Designing a nanobody against a DUF429 domain-containing protein

The target is a DUF429 domain-containing protein from Thermoprotei: MEKAYVGIDLAANPKRCTGYAVITCGSRCILSLAKCLYSDDDIIAAVYDLKRCGRLVIALDAPFKISNGMRDVDRKMVSMGLKVLPPGFKHMRSLTLRAVKLVRMLNSLDIVDIYETHPRSALLNSGCNNIDELLMKFSISLGSYSLDNLTKDVRDAIIASIVSYCIDLKCCLKVEGSEGAIWLLDRVCKA

The starting nanobody, numbered sequentially along its chain: EVQLQESGGGLVQAGGSLRLSCAASGSIGEILRMGWYRQAPGKQREVVAVIFSGGLTVYVDSVKGRFTISRDNAKNTVYLQMNSLKPEDTAVYYCNVLYDNGELGDEWGKGTLVTVSS

Folding the sequences together gives this model.
Amino acid sequence: MEKAYVGIDLAANPKRCTGYAVITCGSRCILSLAKCLYSDDDIIAAVYDLKRCGRLVIALDAPFKISNGMRDVDRKMVSMGLKVLPPGFKHMRSLTLRAVKLVRMLNSLDIVDIYETHPRSALLNSGCNNIDELLMKFSISLGSYSLDNLTKDVRDAIIASIVSYCIDLKCCLKVEGSEGAIWLLDRVCKA
Amino acid sequence: EVQLQESGGGLVQAGGSLRLSCAASGSIGEILRMGWYRQAPGKQREVVAVIFSGGLTVYVDSVKGRFTISRDNAKNTVYLQMNSLKPEDTAVYYCNVLYDNGELGDEWGKGTLVTVSS
């Protein structure tokens, strides 16, 4: 009975790589999948393939509620020194519109809980210098993967999957606003 | 404005078959997902089967191998072929359509009763 934790670094354009990463935990935790996906159906199918792991936690690198301009959670991120782009920006609007549709479709599987994250901010707030250090702090094996051979999009999805893991184990930092929350990591590495 | 017309429910003996259909009409735009949900008395609504715009189909485990979802693009119609029916399949079956016609919409049918007797 393994648990699975999913990280998704969604691209606004389905012709560009969406990073997709899965951490599976039995007696030990391992990065079991890290790859690019493109279409919404490919993403949905990949998530559905994990249904044997029970209910899934997904950390998604995209806002998935429509808002008018900068959310108060975005302002809180900025006040913490964390770089974010609000949903009203041209690129972020496209991303948000795709994410709203994707989340609605994923929720129809009735096996997922989906949370917003920002992987670069999660890594920064963790105090760790890189993904290797972060994986070590959470005792997650990289398996046969080499981070240097992965794209930035897939590496960001790995960070998102660590956020997903930490949401389930209650070791996350939740930045909460009136319109929603962004889930990051507690400081696990030195300042 | 999207309207859904469901049909095909009724009373059937265990082991029998029924075919549900749901036709969508109106300002549909792009259909992202069509599907069937069911609600038995005293229980929460559950997904039965869905078909996504790219052709991916998903089934709840209790009906897999017995039920088949399909669609007719020319008629904007989704079908649920229900074979080897069991008494526990007795429920009101609801068609559901997720669509984007410039606005994201989520429309439900009124429901059709399926009763499976032993």

Every structure and binding outcome here is a computational prediction, and none comes from an assay.

1. What does L98N do in the binder's CDR3? Predicted affinity falls sharply. The leucine rests against target R104, whereas the asparagine variant cannot be reliably placed on the target. Arginine has a hydrocarbon stem beneath its charged tip, and a short polar amide is probably a poor partner for it. The starting design remains the running best.

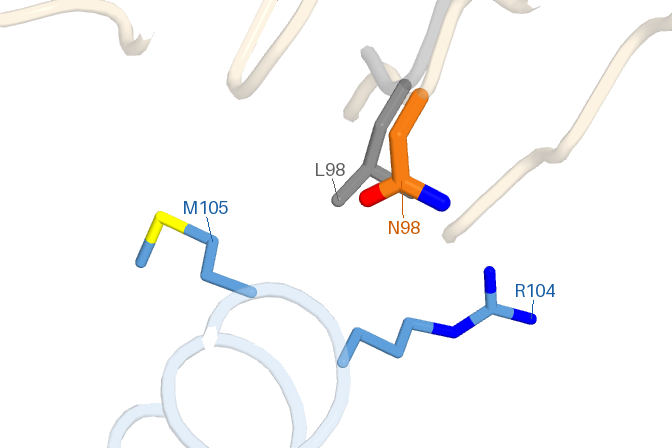
The L98N swap beside target R104 and M105, with the old side chain gray, the new one orange and target residues blue. The close-ups each come from a single predicted structure, whose polar contacts are dashed; the text counts only contacts that most of the models share.

2. How does CDR2 respond to G54V together with G55D? The pair is expected to reduce affinity greatly and is dropped. Both glycines make backbone hydrogen bonds to target D41, and without them the binding position is uncertain. Valine may restrict the turn, or the new aspartate may repel D41; this variant cannot separate the two.

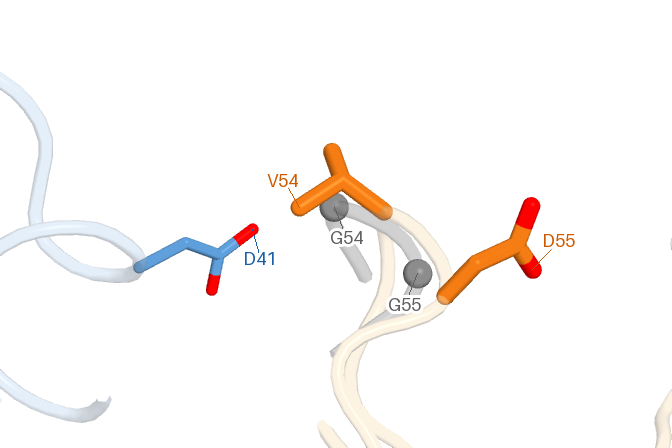
G54V and G55D near target D41.

3. What about Y59I in CDR2 with G105R in CDR3? Predicted affinity rises, and this variant becomes the running best. The binder's Y59 had a backbone hydrogen bond to target Y48, which I59 only grazes. Its G105 had no lasting contact, and R105 merely brushes target R104. The gains lie elsewhere: binder E30 forms a salt bridge with target K101, and binder L104 now lies against target V100 and K101. The effect may therefore be indirect, and neither swap can be credited alone.

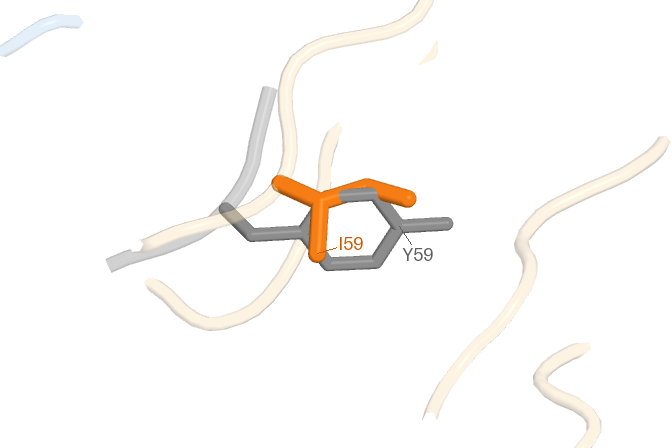
Y59I, with no target residue near enough to be drawn.

4. Suppose CDR2 takes G54N and L56F? A large fall in predicted affinity follows, so neither is kept. The backbones of G54 and L56 both hydrogen-bond to target D41, and the leucine also nestles against D41, I44 and A45. The variant has no dependable docked arrangement. A rigid ring may crowd this helix, or the turn may need its glycine.

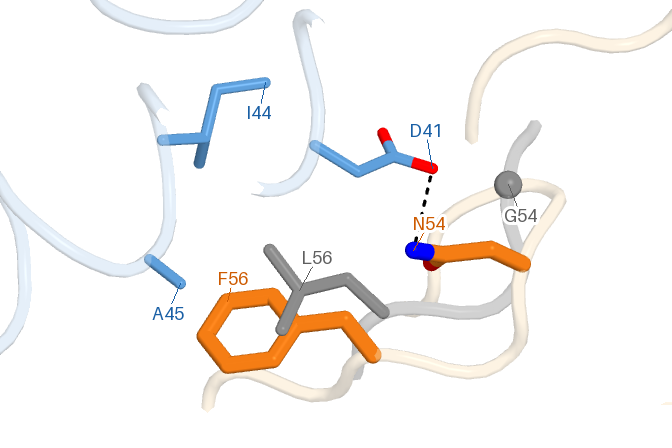
L56F and G54N beside target D41, I44 and A45.

5. Where does L32W in CDR1, paired with G55N in CDR2, leave the design? It lands far below the running best in predicted affinity. L32 had leaned on target K101 and G55 had bonded to target D41 through its backbone, but the new complex is too uncertain to trace contacts. Tryptophan's bulk and the loss of glycine's flexibility are both plausible causes.

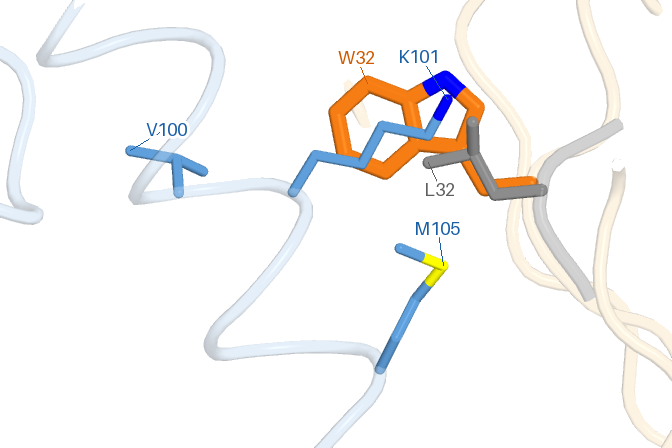
L32W among target V100, K101 and M105.

6. And if L32Q accompanies L104W in CDR3? These swaps are expected to reduce affinity steeply and are set aside. In the running best, both binder leucines touch target K101, and L104 also covers target V100 and R104. No credible placement emerges for the variant. Added polarity at one site or added bulk at the other could spoil this nonpolar contact.

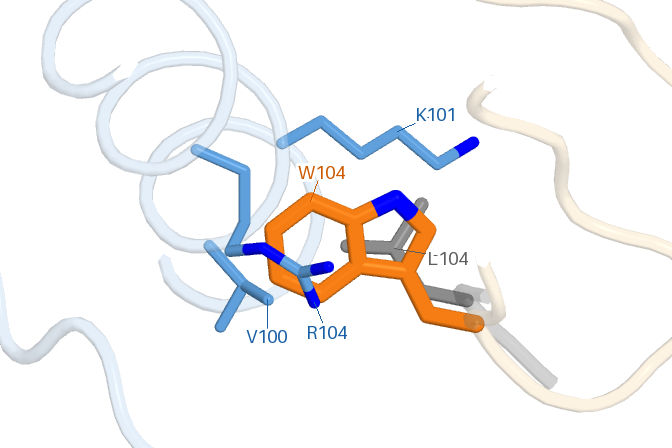
L104W near target V100, K101 and R104, with the variant laid onto the earlier design's pose.

7. What comes of S53N and L56P, both in CDR2? Predicted affinity drops a long way, leaving the running best in place. S53 hardly reaches target D41, while L56 supplies a backbone hydrogen bond to it and contacts along its helix. The variant finds no convincing fit. Proline has no backbone NH to donate and constrains the loop, which makes it a suspect, although S53N may contribute.

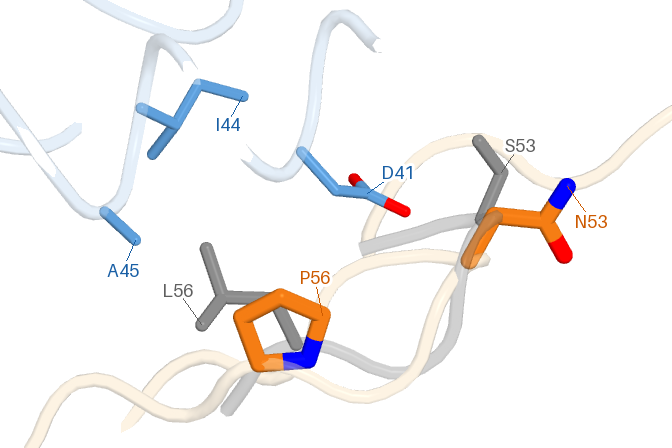
L56P and S53N beside target D41, I44 and A45.

8. Does it matter if two leucines become their isomer, through L56I and L98I? It does: predicted affinity falls, and the leucines stay. I56 keeps target I44 and A45 and reaches Y48, but loses D41, while I98 trades target R104 for M105. Binder S53 gains a hydrogen bond to D41, yet binder G55 loses its own, E30 loses its salt bridge to target K101, and V58 leaves target L109. Branching closer to the backbone seems to shift the whole fit.

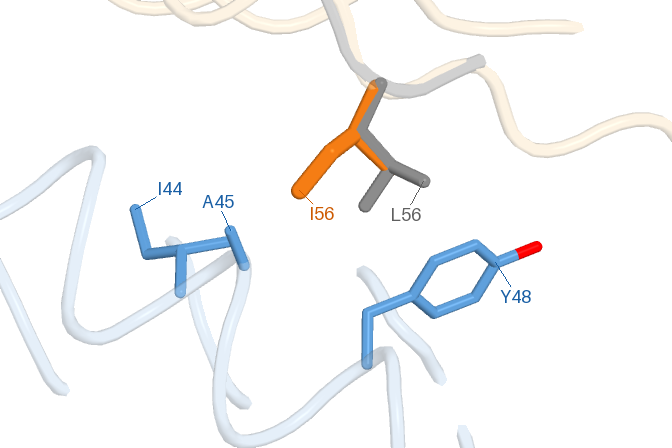
L56I near target I44, A45 and Y48, with the old binder laid onto the new pose.

9. How does S53N fare alongside L98Y? The combination is expected to reduce affinity severely and is discarded. Binder S53 has only a glancing contact with target D41, L98 lies on target R104, and the variant's position cannot be established. Tyrosine may be too large here, but S53N has now appeared in two steep declines and cannot be cleared.

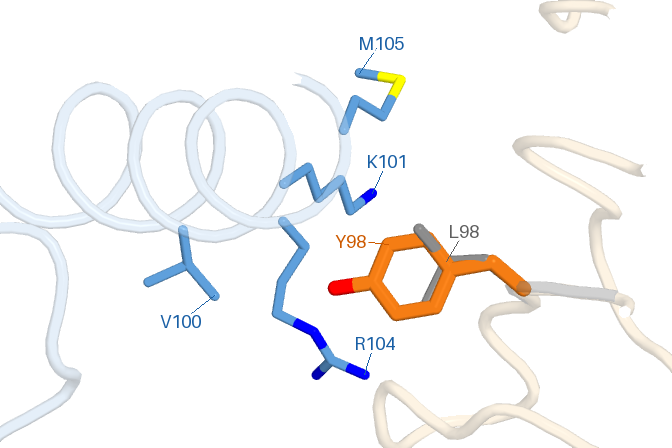
L98Y among target V100, K101, R104 and M105, with the variant laid onto the earlier design's pose.

10. What happens with L56E alone? Predicted affinity plunges, so leucine is retained. Its contacts with target D41, I44 and A45 give way to an unresolved binding position. Glutamate would bring a negative charge onto nonpolar surface beside the acidic stretch from D40 to D42, so repulsion and lost hydrophobic contact are both likely.

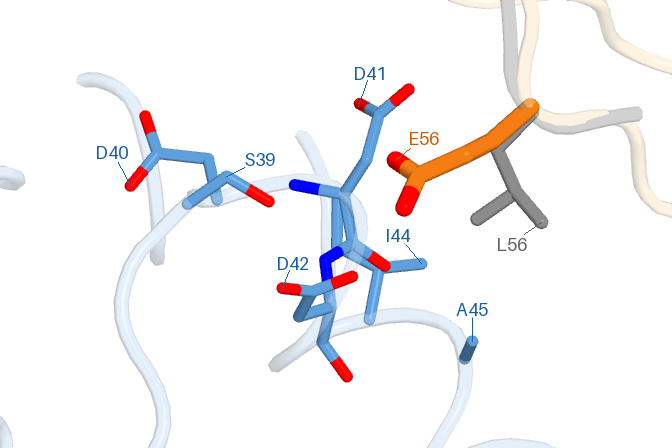
L56E near target S39, D40, D41, D42, I44 and A45, with the variant laid onto the earlier design's pose.

11. What is the effect of F52M in CDR2? It is expected to reduce affinity and is not carried forward. Phenylalanine spans target I44, M105 and L109, whereas methionine reaches just the first two. A new salt bridge from binder D61 to target K51 does not make up the difference. A broad ring apparently covers this hydrophobic patch between two helices better than a slender chain.

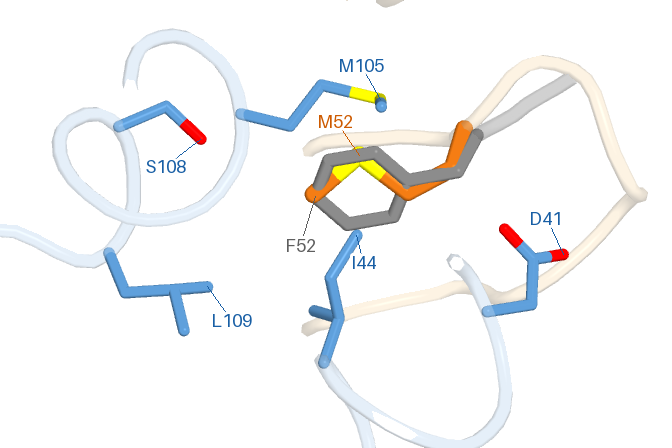
F52M among target D41, I44, M105, S108 and L109.

12. What does L32F do by itself? Predicted affinity falls heavily, and the running best stands. Leucine sits against target K101, but with phenylalanine there is no trustworthy model of the complex. Since this swap preserves hydrophobicity, size or shape is the likely problem. The earlier variants carrying tryptophan or glutamine here are consistent with a preference for leucine, though each had a second swap.

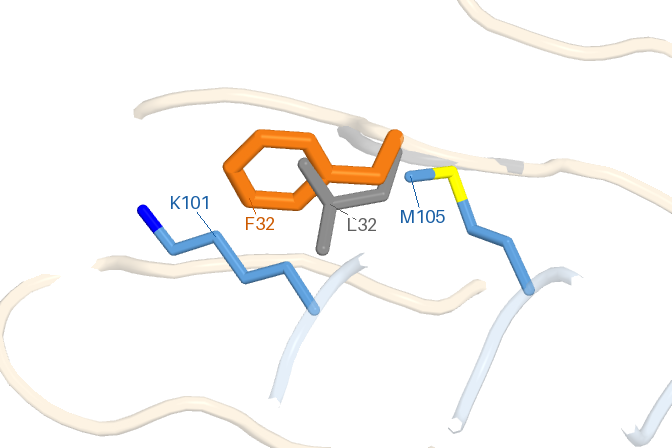
L32F beside target K101 and M105.

13. What follows from V58I in CDR2 with D106S in CDR3? Together they are expected to enhance affinity, and both enter the running best. I58 touches target Y48 and L109, as valine did, and its extra carbon may fill that space more fully. Binder S106 gives up the aspartate's salt bridge to target R104 and scarcely meets it. That bridge is evidently dispensable in this setting, but which swap brings the gain is unknown.

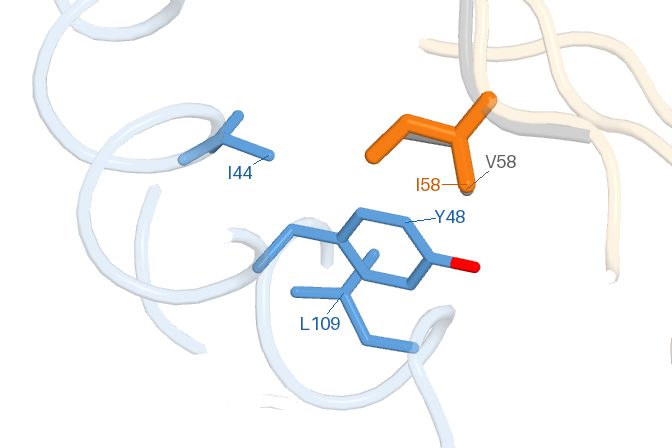
V58I near target I44, Y48 and L109.

14. How does R33L in CDR1 play out? Predicted affinity rises, making this the running best. The arginine lay against target S108 and hydrogen-bonded to it; the leucine settles on target M105 instead. In the binder's framework, Y37 now bonds to the backbone of S108, and D61 forms a salt bridge with target K51. A compact nonpolar side chain probably suits the methionine and lets the framework approach more closely.

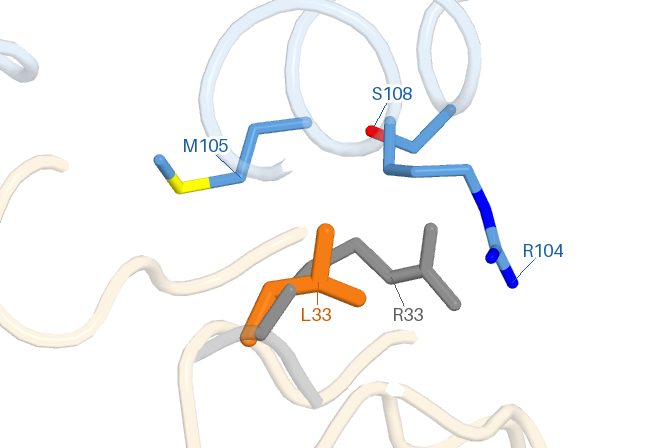
R33L beside target R104, M105 and S108.

15. What if F52W is combined with L98D? Predicted affinity falls dramatically, and both are left behind. Binder F52 covers target I44, M105 and L109, and L98 by now touches target R104 and M105; the variant yields no reliable arrangement. Tryptophan may overfill its site. Aspartate might in principle pair with R104, but like asparagine it removes a nonpolar contact, and either swap could be responsible.

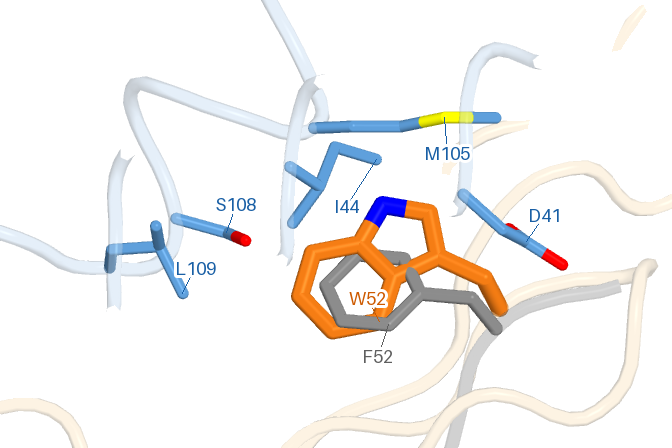
F52W among target D41, I44, M105, S108 and L109.

16. What does V50Y bring to CDR2? Predicted affinity is essentially unchanged, so the running best keeps valine. Valine only skims target S108 and L109, whereas tyrosine presses on both and hydrogen-bonds to the S108 backbone. Binder G54 also gains a backbone bond to target D41. However, binder Y37 loses its bond to S108, and F52 and I58 lose L109. The tyrosine seems mostly to take over contacts its neighbors already supplied.

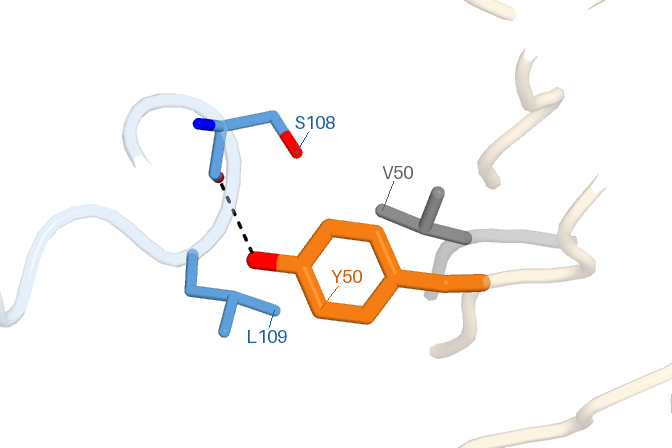
V50Y beside target S108 and L109.

17. How about L56V? The swap is expected to reduce affinity and is not adopted. Valine keeps both the backbone hydrogen bond and the close contact with target D41, but loses I44 and A45. New backbone bonds, from binder G54 to D41 and from I59 to target Y48, fail to compensate. The shorter side chain probably cannot reach the helix's nonpolar face.

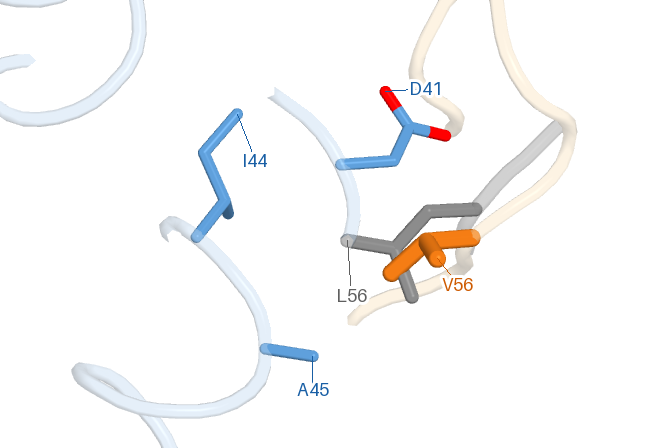
L56V near target D41, I44 and A45.

18. And L56I, this time on its own? Predicted affinity falls, and leucine remains. Isoleucine preserves the backbone bond to target D41 and touches D41 and A45, but misses I44. As it is the same size as leucine, the result points to shape: branching farther from the backbone appears to fit this helix better.

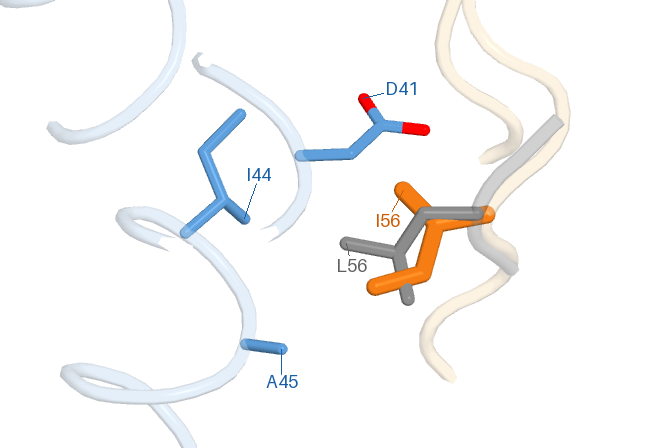
L56I near target D41, I44 and A45.

The best design overall is the variant from paragraph 14, carrying R33L, V58I, Y59I, G105R and D106S. Its predicted affinity is far above that of the start, and its interface is modelled with confidence.

Its sequence is: EVQLQESGGGLVQAGGSLRLSCAASGSIGEILLMGWYRQAPGKQREVVAVIFSGGLTIIVDSVKGRFTISRDNAKNTVYLQMNSLKPEDTAVYYCNVLYDNGELRSEWGKGTLVTVSS

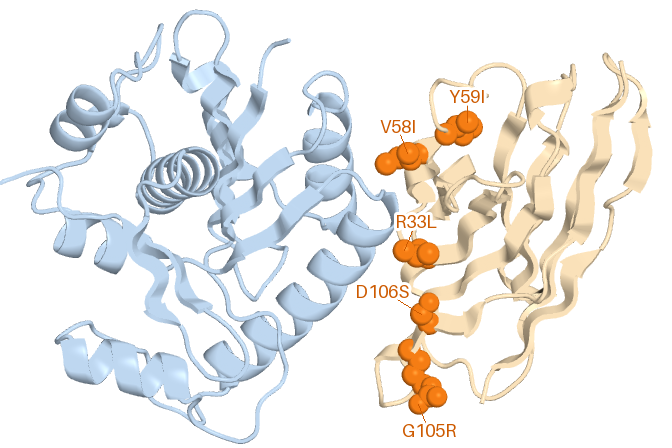
The whole final complex, with the target pale blue, the binder pale orange and side chains that differ from the start as orange spheres.

What, then, does this target want from a binder? The predictions favor closely fitted hydrophobic side chains on its helices. In CDR2, that means leucine at 56 on target I44 and A45, phenylalanine at 52 across I44, M105 and L109, and an aliphatic residue such as isoleucine at 58 on Y48 and L109. Binder leucines at 32, 33, 98 and 104 together cover target V100, K101, R104 and M105, although the evidence at 104 comes only from a paired swap.

Polar contacts complete the predicted interface. The backbones of binder G55 and L56 bond to target D41, binder Y37 bonds to the target's S108 backbone, and the binder's acidic residues meet target lysines: E30 and D100 with K101, and D61 with K51.

The predictions argue against an acidic, shorter or differently branched residue at binder position 56, an aromatic ring at 32, a small polar residue at 98, and methionine at 52. Glycines 54 and 55 are safest left alone, though they were only ever changed in paired swaps. Above all, the predictions favor preserving the nonpolar fit, since extra hydrogen bonds or salt bridges did not make up for losing it.